# Mutating a minibinder against immunity protein 35

The target was immunity protein 35 from Streptosporangium subroseum, or possibly one domain of it.

Target sequence: MMIEARRAEYMRVIEIRATGCEGHAIVVSEYDWYGFLANIKGDLYEPHFGSDDRVFVTIGRGTLSSVETDPESWQFFVSAVKATLFDNLPEPLESWQNARTLKELGQQRMRRLWRAPDTR

Starting binder sequence: SKKKKQVAMLKEMAEEIKDADPDDPDVKHAAAKLYTLQRVSLKDNFDESDPKMQKFMALLDAAGASDEFVESLVEVNFGEVGEELWAFLESA

Folding the sequences together gives this model.
Amino acid sequence: MMIEARRAEYMRVIEIRATGCEGHAIVVSEYDWYGFLANIKGDLYEPHFGSDDRVFVTIGRGTLSSVETDPESWQFFVSAVKATLFDNLPEPLESWQNARTLKELGQQRMRRLWRAPDTR
Amino acid sequence: SKKKKQVAMLKEMAEEIKDADPDDPDVKHAAAKLYTLQRVSLKDNFDESDPKMQKFMALLDAAGASDEFVESLVEVNFGEVGEELWAFLESA
């Protein structure tokens, strides 16, 4: 279950979930989100590892707000965060983004930047 | 307005937990969302030096630290100071 994030339309908050867990999305302030990303980049954040390969990720404050994932999906997310893929969640608002979709968007953007009309 | 829509959403969320079972995991999750969004609304719309902003942030922080989180959050929203909190949120 990949970790996904999106910008909310109504407030300066980020919504976070594991793929397919629509009803368990947590909401954090942009401040807590960027702090969380910075802690991951600095190796200062560790999730709670439960039994049976469960990984619980708490973001910001309040222990009641956590995302459940698995160790492989967690490491994939950590790698994407360190690659700065989550630093600027794209428009349109309300679109869920995971490490794969953000990588694909970055590749598409790079292909457009290297195309020149006169040299095609 | 975007601010009126935000406050209306917060009111609806608060009503959803008001008379709900505080031990229900879904109610706890909804309370955590409301708690976060109310704090964001205060921080986005008011200066940290505003005495009312400081008061309501402190009340929400106390509720967030409570072992009885849902009940404490309901008390902040519907208890003694609840009408003052909502009037303040609406004044943005």
């Amino acid at each position: 279950m990949m970790i996904e994030a999106r910008r909310a339309e109504y407030m300066r908050v980020i919504e976070i979930r594991a793929t397919g867990c629509e009803g368990h999305a947590i909401v954090v302030s942009e401040y807590d989100w960027y702090g969380f990303l910075a802690n991951i980049k600095g190796d200062l954040y560790e999730p709670h590892f439960g039994s049976d390969d469960r990984v619980f990720v708490t973001i910001g404050r309040g222990t009641l707000s956590s995302v459940e994932t698995d160790p492989e999906s967690w490491q994939f997310f950590v790698s994407a965060v360190k690659a700065t893929l989550f630093d600027n969640l794209p428009e349109p608002l309300e679109s869920w983004q995971n490490a794969r979709t953000l990588k694909e968007l970055g590749q598409q953007r790079m292909r457009r930047l290297w195309r020149a009309p006169d040299t095609r | 307005s975007k601010k009126k829509k935000q406050v209306a959403m917060l009111k609806e969320m608060a009503e959803e937990i008001k008379d709900a079972d505080p031990d229900d995991p879904d109610v706890k999750h909804a309370a955590a969302k409301l708690y976060t969004l109310q704090r964001v609304s205060l921080k986005d719309n008011f200066d940290e030096s505003d005495p009312k902003m400081q008061k309501f942030m402190a009340l929400l922080d106390a509720a967030g630290a409570s072992d009885e989180f849902v009940e404490s959050l309901v008390e902040v929203n519907f208890g003694e100071v609840g009408e003052e909190l909502w009037a303040f949120l609406e004044s943005a």

All structures and binding effects described here were computed, and none was observed in an experiment.

1. The first variant combined Lys2Asp in the binder's first helix with Leu37Trp in its second. The starting design had no reliably modelled placement on the target, so neither original residue had known partners. The pair was predicted to make binding worse and was dropped. The variant could not be placed reliably either, leaving no way to tell whether the charge reversal or the bulky indole was responsible.

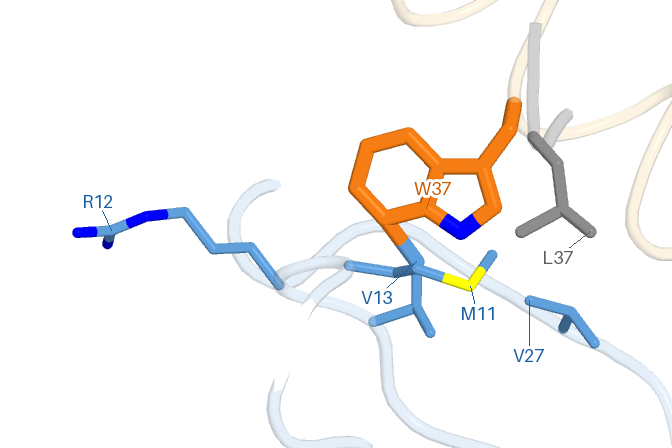
Binder mutation Leu37Trp with target Met11, Arg12, Val13 and Val27, showing the old side chain in gray, the new one in orange and the target's residues in blue. Throughout, dashed lines are the polar contacts of just the one model drawn; the text counts only contacts that most of the models share.

2. Gln6Glu added a negative charge to helix 1, while Thr36Val swapped a hydroxyl for a methyl in helix 2. Neither position had established contacts. The variant's affinity was estimated to be lower than that of the starting design, which remained the best design so far. Its orientation on the target was still uncertain.

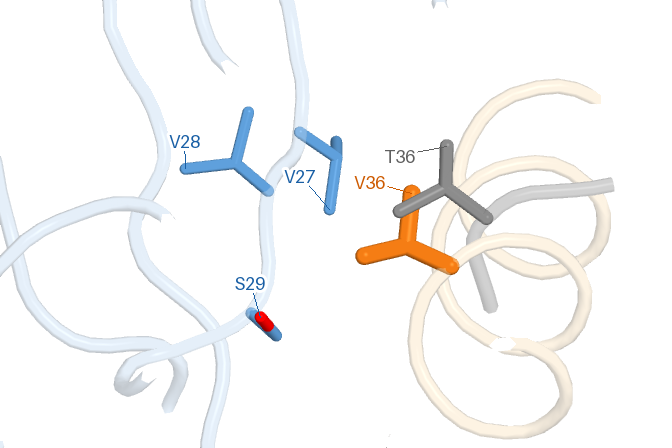
Binder mutation Thr36Val with target Val27, Val28 and Ser29.

3. Lys28Glu and Val40Leu, both in helix 2, reversed one charge and lengthened one hydrophobic side chain, again at positions with no assignable partners. Per the model, they probably impaired recognition of the target, and both were discarded. No dependable complex emerged to show why.

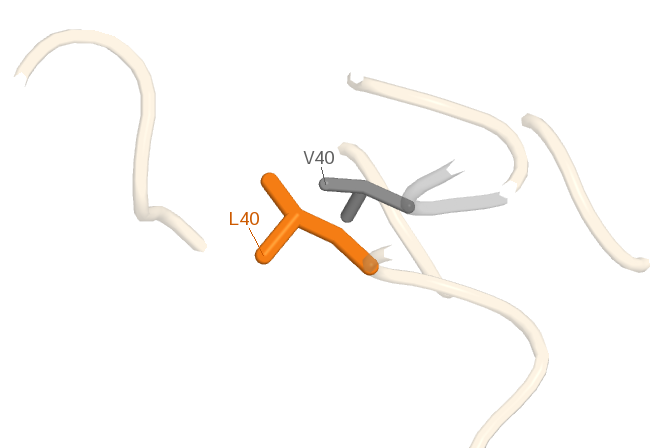
Binder mutation Val40Leu, with the old binder laid onto the new pose and no target residue near enough to draw.

4. Leu37Phe put an aromatic ring on helix 2, and Asp44Asn removed a negative charge further along it. What the old residues touched was unknown. Together they were predicted to be detrimental to binding and were not kept. Both aromatic replacements of Leu37 had now lost, but each came with a second mutation and an unresolved interface, so ring size could only be a suspect.

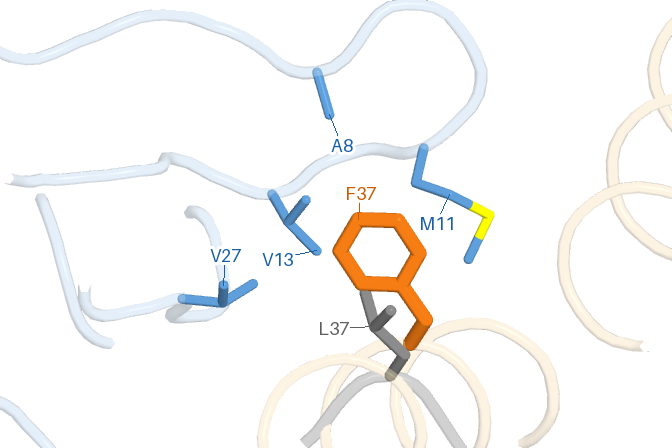
Binder mutation Leu37Phe with target Ala8, Met11, Val13 and Val27.

5. Lys33Arg kept the positive charge at a helix 2 position of uncertain contacts, replacing the amine with a broader guanidinium group. The modelled association was plausibly less stable, so the lysine stayed. The binder still had no settled position from which to read a cause.

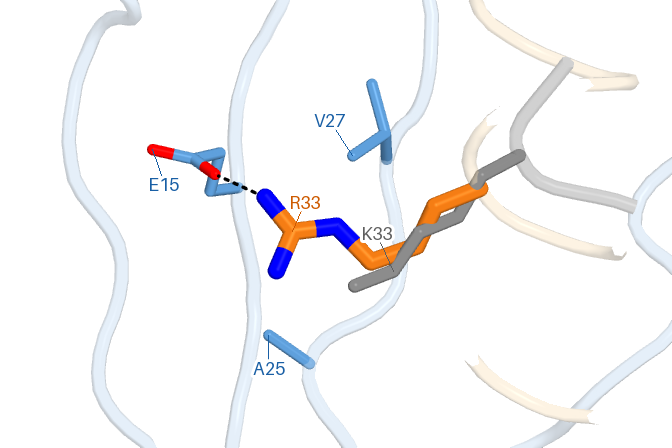
Binder mutation Lys33Arg with target Glu15, Ala25 and Val27.

6. Gln6Lys introduced a positive charge in helix 1, where the glutamine had no identified partner. It was predicted to make the binder bind worse and was dropped, with the docking again unresolved. Neither charge had helped at this position, although only lysine had been tested alone.

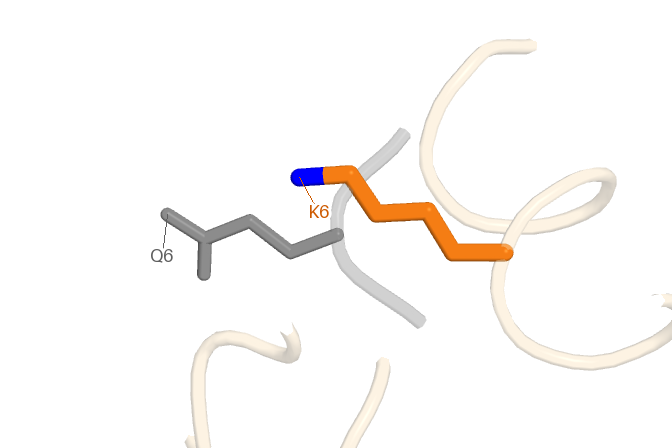
Binder mutation Gln6Lys, with the old binder laid onto the new pose and no target residue close enough to show.

7. Asp61Asn neutralized a carboxylate in the binder's third helix, whose relation to the target was undefined. Affinity was estimated to be lower than that of the starting design, and the aspartate was retained. The model offered no trustworthy contacts to explain the loss.

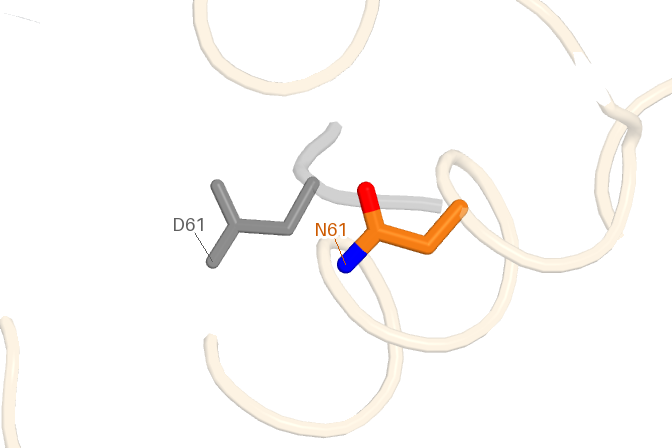
Binder mutation Asp61Asn, with the old binder laid onto the new pose and no target residue within drawing range.

8. Met9Val placed a short, branched side chain in helix 1, and His29Phe a nonpolar ring in helix 2. Neither old residue had known contacts. Per the model, the pair probably impaired recognition, and it was set aside. Valine is a poorer helix former than methionine, but with the complex still ambiguous, neither mutation could be singled out.

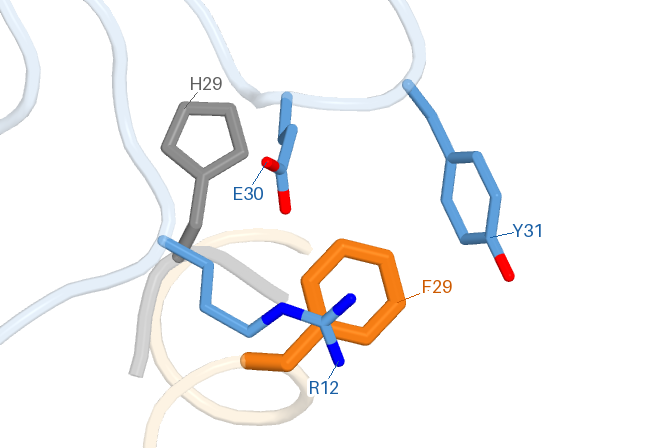
Binder mutation His29Phe with target Arg12, Glu30 and Tyr31, the old binder laid onto the new pose.

9. Met9Phe and Ala32Phe added aromatic bulk to helices 1 and 2, at positions with no defined partners. They were predicted to be detrimental to binding, and the starting design remained the best design so far. The extra hydrophobic surface had not produced a convincing binding mode.

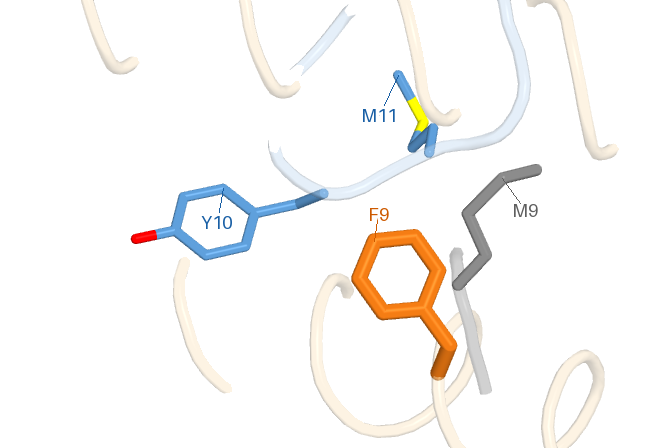
Binder mutation Met9Phe with target Tyr10 and Met11, the old binder laid onto the new pose.

10. Gln38Leu replaced a polar amide in helix 2, also without known partners, with a hydrophobic side chain. The predicted interface was plausibly far more stable, and this variant became the best design so far. The binder now had a credible placement, yet Leu38 itself made no persistent contact with the target. Leucine favors helices and packs well in protein cores, so it may have steadied helix 2 and helped present the neighboring side chains.

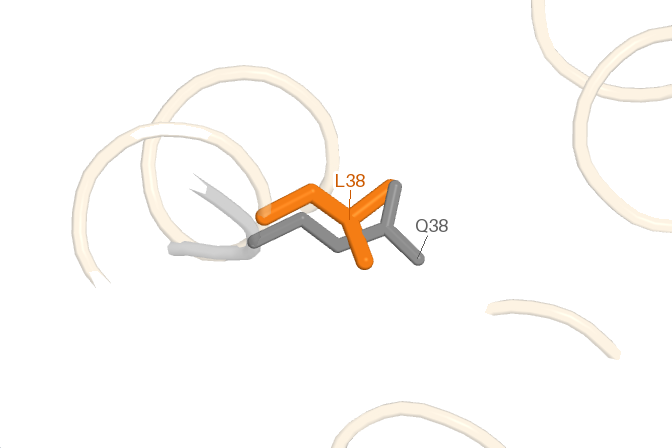
Binder mutation Gln38Leu, with no target residue near enough to draw.

11. His29Phe was next tried alone, on the Leu38 background, where the histidine rested against His24 in a target loop. The mutation was predicted to make binding worse and was rejected. Phe29 still met target His24 and also reached Ile26 and Ser65, so touching more of the target did not help. This partly polar site may prefer an imidazole, which can form hydrogen bonds that a phenyl ring cannot.

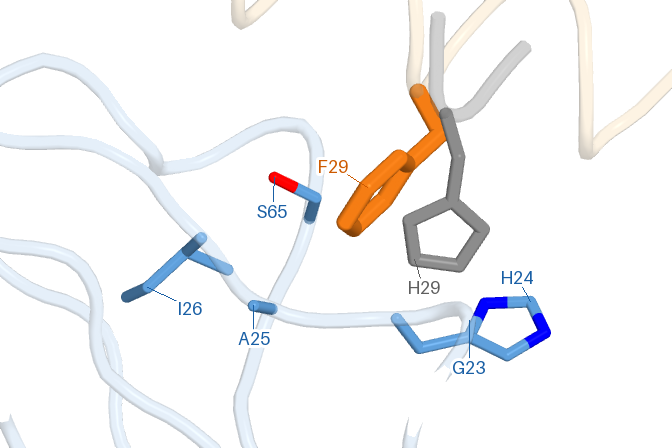
Binder mutation His29Phe with target Gly23, His24, Ala25, Ile26 and Ser65.

12. Arg39His shortened a helix 2 side chain that had no lasting contact with the target, and largely removed its charge. Estimated affinity was close to that of the best design so far, so the mutation was not carried forward. His39 found no regular partner either, while binder Lys43 came close to the similarly charged target Arg61. Position 39 seemed to contribute little in this background.

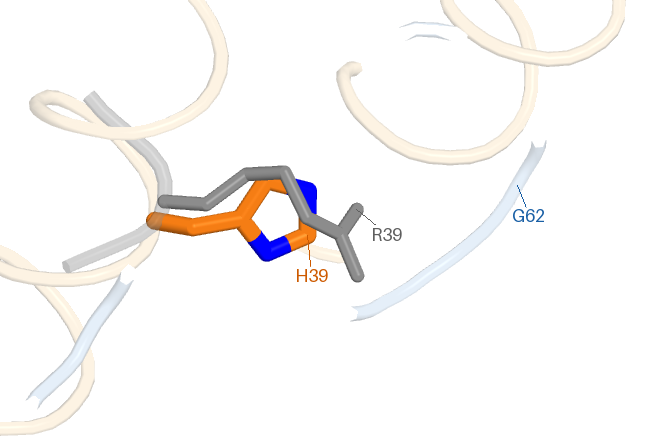
Binder mutation Arg39His with target Gly62.

13. Leu37Gln and Ser41Ile changed neighboring turns of helix 2. Leu37 had nestled against target Tyr10, Met11 and Val13, whereas Ser41 only grazed Met11. Per the model, the pair probably impaired recognition, and both were dropped. Gln37 kept Met11 and hydrogen-bonded to the target's Arg12 backbone, but lost Tyr10 and Val13; Ile41 had no consistent contact. The whole binder shifted. Its Gln6 and Val40 left target Met11, and its His29 traded target His24 for a hydrogen bond to Glu15, while binder Met13 and Ala32 picked up target Met11 and Val27, respectively. Putting an amide on a hydrophobic patch was a likely cause, though the isoleucine may have contributed.

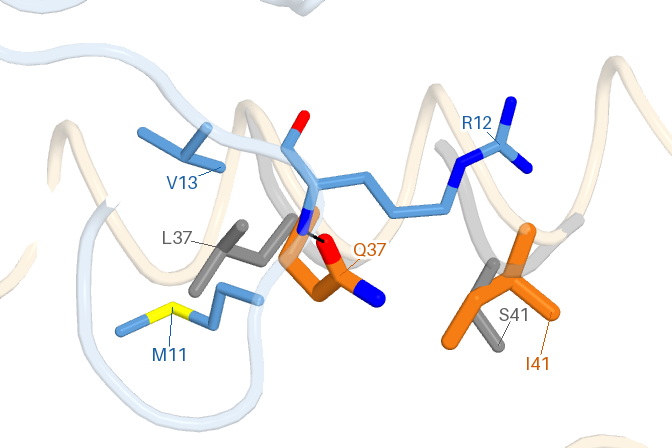
Binder mutations Leu37Gln and Ser41Ile with target Met11, Arg12 and Val13, the old binder laid onto the new pose.

14. Asp26Ala and Tyr35Phe removed polar groups from helix 2. Asp26 had brushed target His24, and Tyr35 had leaned on target Leu64. The combination was predicted to be about neutral for binding and was not adopted. Ala26 had no persistent partner, and Phe35 lay against target Arg61 instead of Leu64. Neither the carboxylate nor the hydroxyl appeared essential, although opposing effects could have canceled.

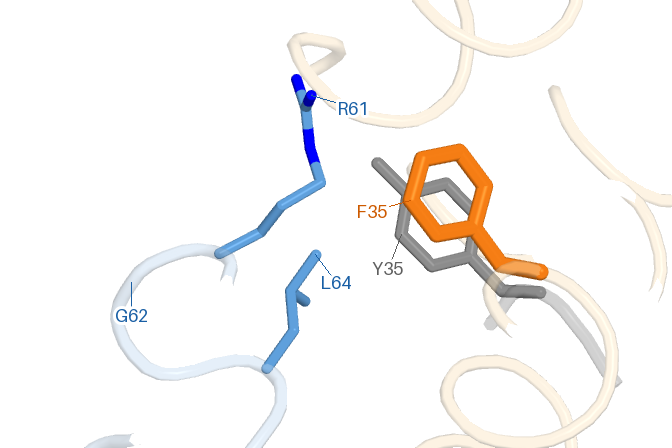
Binder mutation Tyr35Phe with target Arg61, Gly62 and Leu64.

15. Lys43Met removed a positive charge from helix 2, and Met53Arg added one to helix 3. Neither old residue regularly touched the target. The modelled interface was plausibly more stable, and both mutations joined Leu38 in the best design so far. The new side chains also lacked steady contacts, although binder His29 now packed against target Ala25. Losing Lys43 might have eased repulsion from target Arg61, but the two had been seen close together only in the Arg39His variant, and the contacts did not settle which mutation helped.

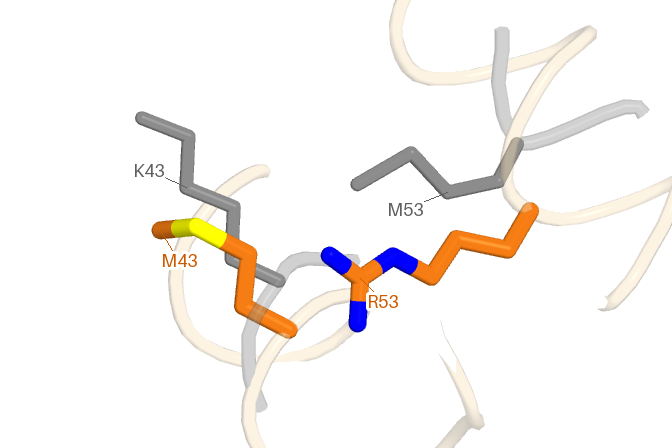
Binder mutations Lys43Met and Met53Arg, with no target residue close enough to show.

16. Ser41Phe in helix 2 was paired with Glu71Asp in helix 4. The serine made only glancing contact with target Met11, and the glutamate had no stable partner on the target. The pair was predicted to make the binder bind better, and both were kept. Phe41 packed against Met11, while Asp71 remained unengaged. Aromatic rings pair well with methionine, making Phe41 the likelier contributor, though it was never tested alone.

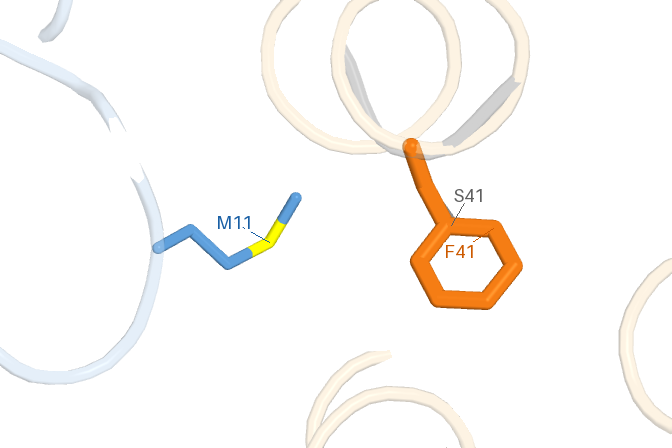
Binder mutation Ser41Phe with target Met11.

This variant was the best overall, carrying Gln38Leu, Ser41Phe, Lys43Met, Met53Arg and Glu71Asp. It was predicted to bind far better than the starting design, through a confidently modelled interface.

Final binder sequence: SKKKKQVAMLKEMAEEIKDADPDDPDVKHAAAKLYTLLRVFLMDNFDESDPKRQKFMALLDAAGASDEFVDSLVEVNFGEVGEELWAFLESA

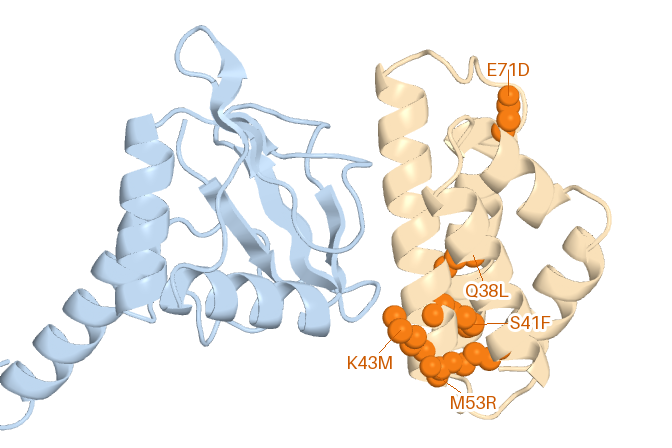
The whole final complex, with the target pale blue, the binder pale orange and the side chains that differ from the start as orange spheres.

The predictions favored a binder that laid a largely hydrophobic face of helix 2 across the target's strands and the loop bearing Tyr10 and Met11. Binder Leu37 was central, touching target Tyr10, Met11, Val13 and Val27. Beside it, Val40 covered target Met11, Val13 and Ser29, Phe41 added a ring against Met11, Thr36 met Val27 and Val28, and Lys33 lay on Val27. From helix 1, Met9 packed against target Tyr10 and Met11, while Gln6 touched Met11 and hydrogen-bonded to the Tyr10 backbone.

Elsewhere, the models favored a polar ring at binder position 29, where histidine packed against target His24 and Ile26 and hydrogen-bonded to the Ala25 backbone. Target Leu64 was met by the nonpolar surfaces of binder Ala32, Tyr35 and Phe69. Binder Arg39 ended up against target Arg61 despite their like charges, so that pairing was tolerated but not shown to help. Leucine at position 38 gave the largest predicted gain, apparently indirectly.

The predictions argued against phenylalanine at binder position 29 and, from variants with no reliable placement, against lysine at 6, arginine at 33 and asparagine at 61. They also favored leaving Leu37 alone, since every aromatic or polar replacement lost, although always in company with another mutation.